Student: The target is a bacterial protein containing a PadR transcription regulator N-terminal domain: MIIDSFKNLTESMFYVLMAFYEKETFGTEIVEFITRVSNGRVPMGPGTLYTILSKFEEGGLIIEIAVEGRKRTYQITQKGRDVFDEEIRRLDEVLETAHSLKKRVDDHKV

The starting binder is a nanobody, numbered sequentially rather than by an antibody scheme: QVQLQESGGGLVQAGGSLRLSCAASGSSVVGNIATWYRQAPGKQREWVATMDDLGALFYASSVEGRFTLSRDNAKNTVYLQMNSLKPEDTAVYYCNLIANFRRYWGQGTQVTVSS

Predicted complex (target, then binder):
Amino acid sequence: MIIDSFKNLTESMFYVLMAFYEKETFGTEIVEFITRVSNGRVPMGPGTLYTILSKFEEGGLIIEIAVEGRKRTYQITQKGRDVFDEEIRRLDEVLETAHSLKKRVDDHKV
Amino acid sequence: QVQLQESGGGLVQAGGSLRLSCAASGSSVVGNIATWYRQAPGKQREWVATMDDLGALFYASSVEGRFTLSRDNAKNTVYLQMNSLKPEDTAVYYCNLIANFRRYWGQGTQVTVSS
């Protein structure tokens, strides 16, 4: 069950959570991951990343598992995995709706 | 209303042991995330140990091997067993629970380790 705060992820939030879905990781590694998988399309500034990490930690989507100096390593929780899976399901439904509308309109064009 | 009540703090000599308790009401500790933090006067709050929502246990390096998390599901309580205590472990210890994507805090319990 997902509360309103995490029902609709921003694109940046979705990519950050995707990075954690792959493995436990930390700040600079997340930026490298997002740049790679989005072909540089999704910008990720340090301030934005910090805000997202703080929000995910406060909500329990990620937990801190190690601290070495300034490097904080986080791991996704089961709650975080559930949020990610629900976002995929939501996006699938949006695309299905868009495709169905487009097909109906295109087929009706006379 | 989620409420947390910590107990088990006190004064102990170096090398001694204490067991802290965090009793929860209004939400289960099972399937949720429980964390202990500590804060000494004039210092930043420090992460101590976490039991995640699948029951996996994680410890800060400063306490690993000396502190043990456990849980009693029937009592809805999380425990922190603290062994081989050092003066550096002196702090107010806070229990934290994340349930329904919201974070809840206890009021803290004082642990004082004398040399």

Where do they meet?

Tutor: The site spans the target's helical residues E57, E58, Q78, K79 and V83, strand residues I63 to I65, and loop residues including I2, I3, F6, G60, L61 and T77. All three binder CDRs take part, along with framework W47. Every structure and binding effect here is a computed estimate that experiments would have to confirm.

Student: What does D53T do in the binder's CDR2?

Tutor: It is expected to reduce affinity sharply. D53 lies against the target's Q78 and K79 and hydrogen-bonds to their backbone. With threonine, no reliable complex is predicted. Its short, neutral side chain probably cannot replace a carboxylate as an acceptor for backbone NH groups.

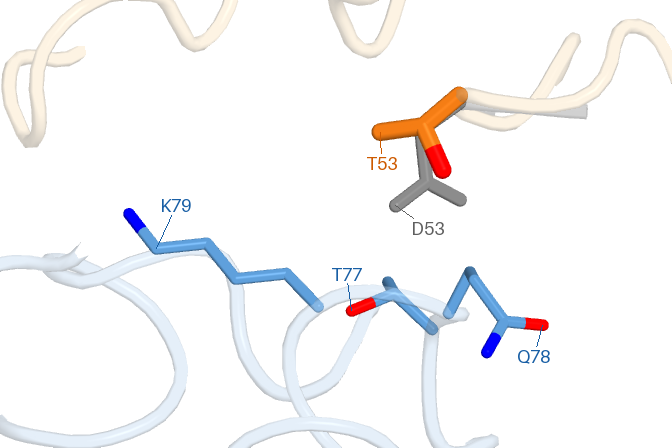
D53T beside the target's T77, Q78 and K79, with the old side chain gray, the new one orange and target residues blue. In every panel, a dashed line is a polar contact in that particular model; only those that persist from model to model count as bonds in the text.

Student: And F101V, in CDR3?

Tutor: That candidate ranks far lower. F101 nestles among the target's I2, I3, F6, L61 and V83, whereas the valine version has no well-defined binding mode. Valine is hydrophobic too, but likely too small to fill this nonpolar patch.

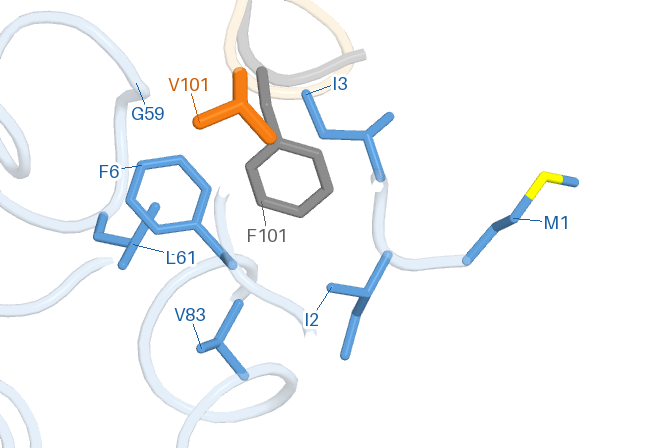
F101V laid onto the earlier pose, with target residues including I2, I3, F6, L61 and V83.

Student: How does D53V fare?

Tutor: It is predicted to be very harmful, leaving the docking uncertain. A valine side chain cannot hydrogen-bond, so the backbone of the target's Q78 and K79 would presumably lose its partner.

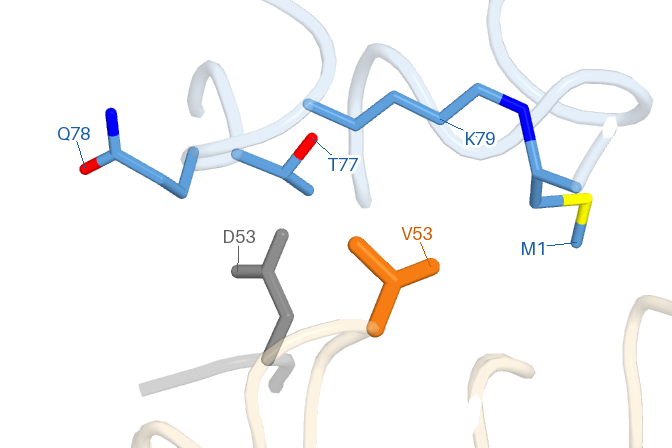
D53V with the target's M1, T77, Q78 and K79.

Student: What about D53N?

Tutor: This is expected to be a much weaker binder, again without a dependable placement. Asparagine keeps nearly the same shape but trades an oxygen for an NH2 group and loses the charge. That suggests the bonds to the target's Q78 and K79 depend on the carboxylate itself.

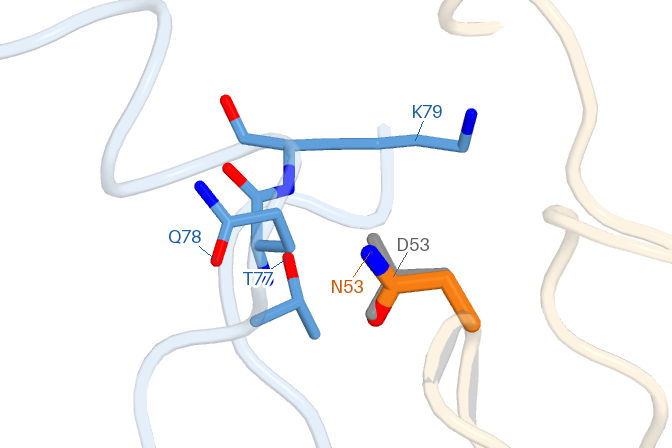
D53N overlaid on the earlier pose near the target's T77, Q78 and K79.

Student: What happens with N32F in CDR1?

Tutor: The candidate ranks much lower, so the starting design remains the reference. N32 hydrogen-bonds to the target's K79, and with phenylalanine the complex becomes doubtful. The ring cannot make that bond, and its bulk may also crowd the loop.

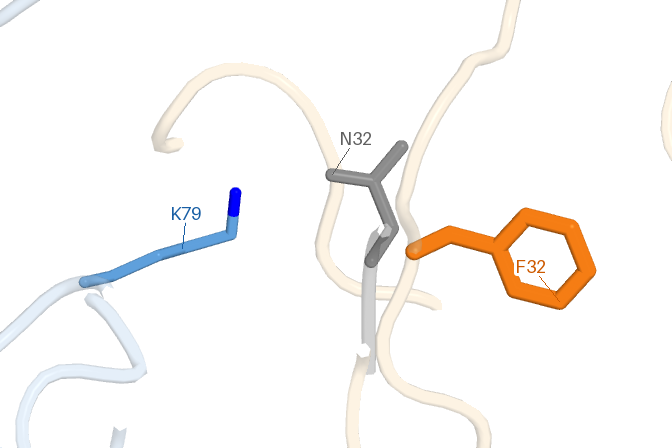
N32F set on the earlier pose beside the target's K79.

Student: And I98V in CDR3?

Tutor: It is expected to enhance affinity and becomes the reference. Both isoleucine and valine rest against the target's G60, so the contacts do not explain the gain. Glycine leaves the target's backbone exposed, and a slightly shorter nonpolar side chain may fit against it more comfortably.

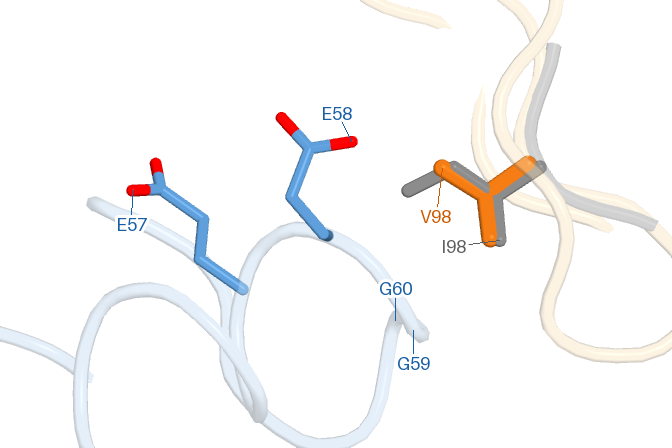
I98V with the target's E57, E58, G59 and G60.

Student: From there, what does V98E do?

Tutor: A large drop in affinity is predicted. Valine's contact with the target's G60 gives way to an unsettled interface. Glutamate is longer and would bring negative charge near the target's E57 and E58, so repulsion is a plausible cause.

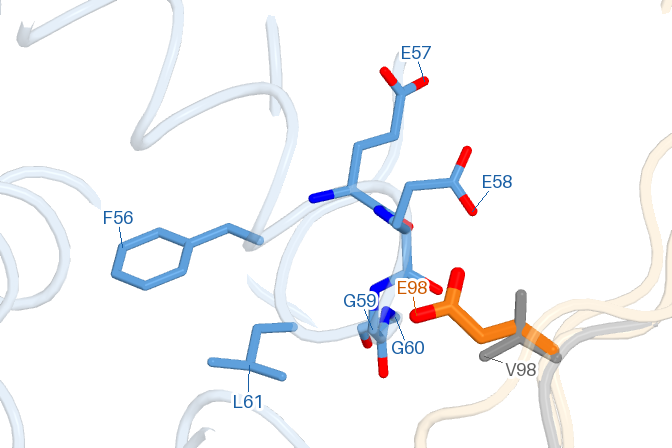
V98E laid onto the earlier pose, with the target's F56 through L61.

Student: How about N100W, in the same loop?

Tutor: It is predicted to be strongly harmful. N100 only grazes the target's I3, and the tryptophan version finds no convincing fit. So faint a contact explains little, though the large ring might disturb the loop that presents the binder's F101.

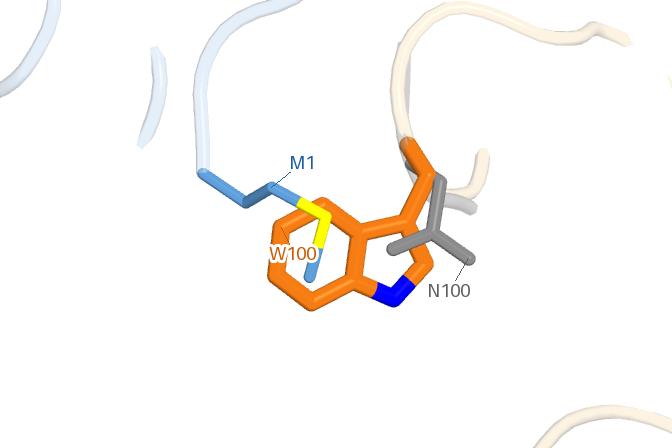
N100W superimposed on the earlier pose near the target's M1.

Student: What about R103K, also in CDR3?

Tutor: That ranks far below the reference. R103 lies along the target's E58, forms a salt bridge with it and hydrogen-bonds to the backbone of E57. Lysine keeps the charge, yet yields no trustworthy complex. Arginine's longer reach and broad guanidinium group may be needed to engage both partners together.

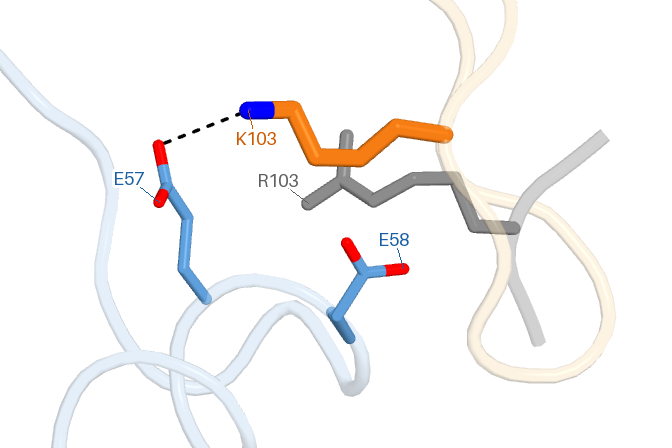
R103K with the target's E57 and E58.

Student: Back in CDR2, what does D52E do?

Tutor: It is expected to reduce affinity greatly. D52 only brushes the target's I63 and Q75, and with glutamate the binding mode is unclear. Since the charge is unchanged, the extra length is the likely problem, perhaps displacing the binder's neighboring D53.

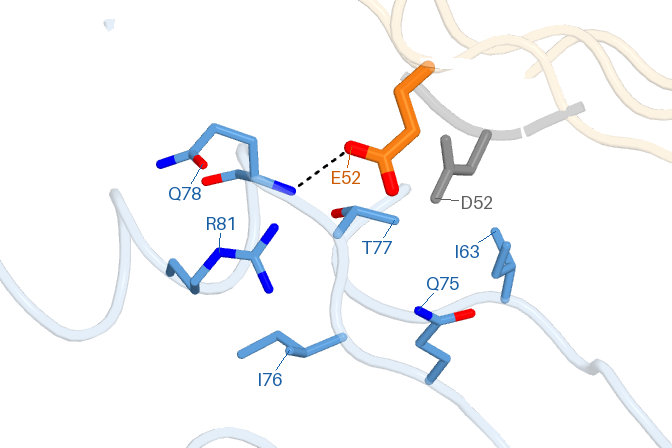
D52E with target residues including I63, Q75, T77 and Q78.

Student: And T50I, in that loop too?

Tutor: This is expected to be a stronger binder, and it is the new reference, keeping I98V. T50 sits against the target's I63, while isoleucine makes only light contact with I63 and E64. Elsewhere, the binder's W47 gains a hydrogen bond to the target's E64, and its V98 loses contact with G60. The benefit may therefore come from a small shift of the interface more than from isoleucine's own packing.

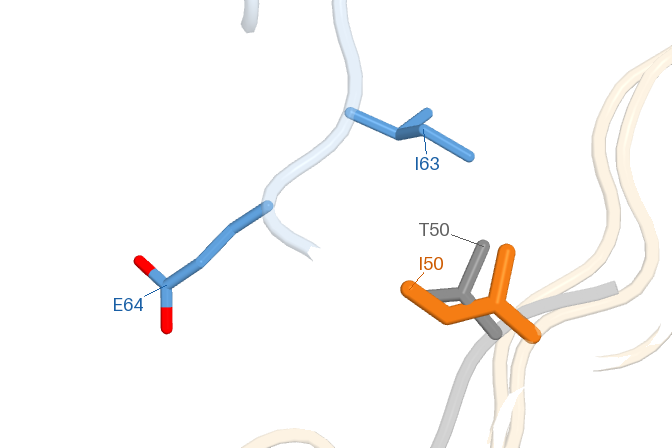
T50I beside the target's I63 and E64.

Student: How does L54Y in CDR2 compare?

Tutor: It ranks lower. L54 leans on the target's Q78, and tyrosine keeps that contact while adding a hydrogen bond to it. The binder's N32 also bonds to the target's K79, a link present at the start but absent in the current reference. These contacts do not account for the decline, and they show that added hydrogen bonds need not improve a prediction.

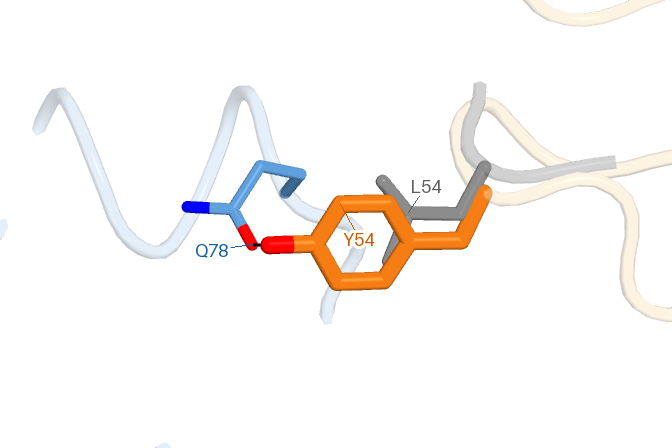
L54Y with the target's Q78.

Student: What about D52Y?

Tutor: It is expected to be a far weaker binder. Aspartate's marginal contact with the target's I63 is replaced by an arrangement too uncertain to interpret. As with glutamate, a larger side chain may simply lack room here.

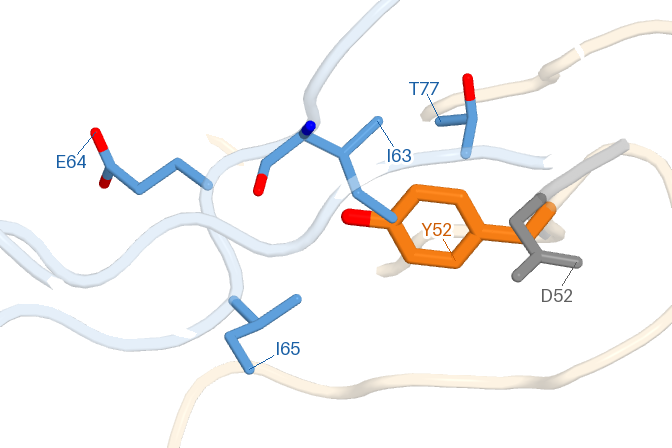
D52Y placed on the earlier pose near the target's I63, E64, I65 and T77.

Student: What does D53T do now that I98V and T50I are present?

Tutor: It is still predicted to be very harmful. In this reference, D53 lies against the target's T77 and Q78 and bonds to the backbone of Q78 and K79. Threonine again gives no credible complex, so the gains elsewhere apparently cannot make up for losing the carboxylate.

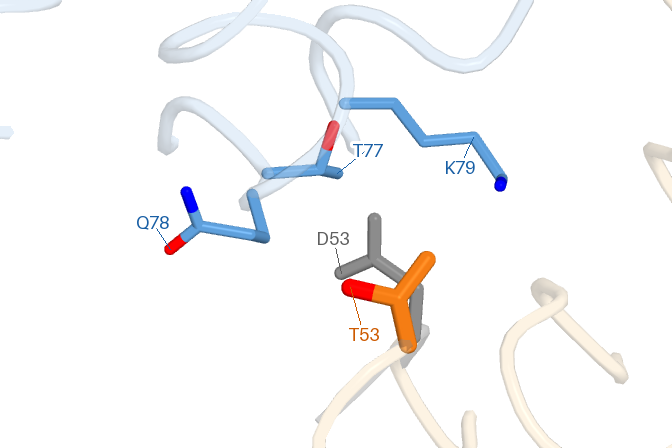
D53T laid onto the earlier pose with the target's T77, Q78 and K79.

Student: And D52S?

Tutor: That substitution is predicted to be helpful and joins I98V and T50I in the reference. Serine, like aspartate, just skims the target's I63, and the binder's F101 gives up a contact with the target's G59, so the contacts offer no clear reason. Taken with glutamate and tyrosine, the result suggests a preference for a small side chain, though removing the charge beside D53 could also help.

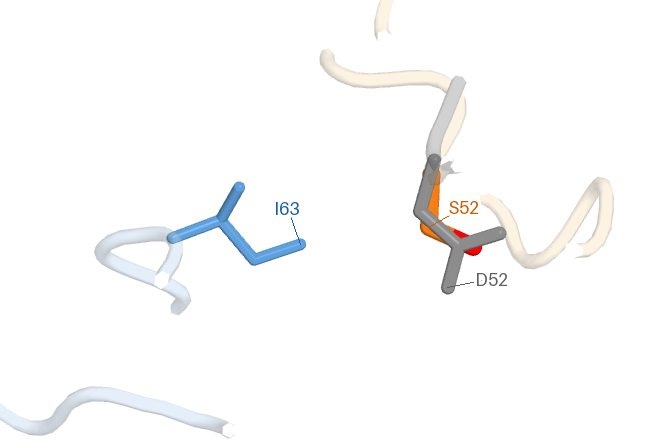
D52S beside the target's I63.

Student: What does D53H do on that background?

Tutor: It ranks much lower, and the reference stays. Aspartate's contacts with the target's T77 and Q78, and its backbone bonds to Q78 and K79, give way to a poorly defined complex. Histidine can hydrogen-bond, but it is bulkier and lacks the negative charge, which again points to the carboxylate.

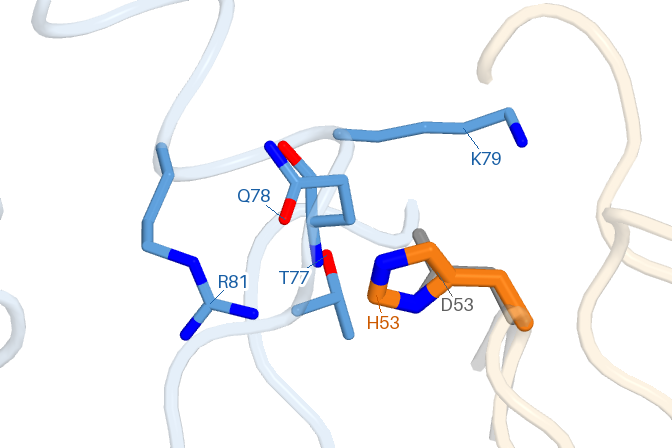
D53H overlaid on the earlier pose with the target's T77, Q78, K79 and R81.

Student: Which design comes out best overall?

Tutor: T50I/D52S/I98V ranks far above the start, with a confidently predicted interface. Its sequence is: QVQLQESGGGLVQAGGSLRLSCAASGSSVVGNIATWYRQAPGKQREWVAIMSDLGALFYASSVEGRFTLSRDNAKNTVYLQMNSLKPEDTAVYYCNLVANFRRYWGQGTQVTVSS

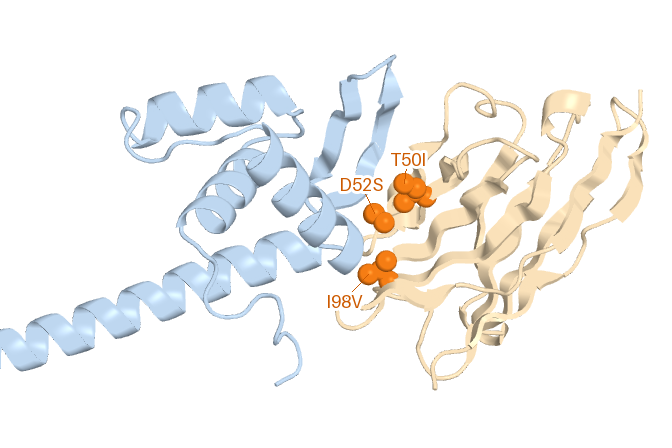
The whole final complex, with the target pale blue, the binder pale orange and the side chains that differ from the start as orange spheres.

Student: So what does this target want from a binder?

Tutor: The predictions favor an aspartate at binder position 53 for the backbone of the target's Q78 and K79, a large hydrophobic ring at 101 for the patch around I2, I3, F6, L61 and V83, and an arginine at 103 for E57 and E58. They also favor the polar N32, which joins the backbone of G31 in bonding to the target's K79.

The binder's I33, W47 and F58 supply nonpolar contact along the target's I63 to I65, and W47 also bonds to E64, although no candidate tests these positions. Around them, the predictions prefer isoleucine at 50, a small serine at 52, leucine over tyrosine at 54 and valine at 98. They argue against aromatic bulk at 32, 52 and 100, glutamate at 52 or 98, and shrinking F101. Even close replacements such as D53N and R103K are best avoided, since the modelled gains all come from positions with modest contacts while the anchors stay intact.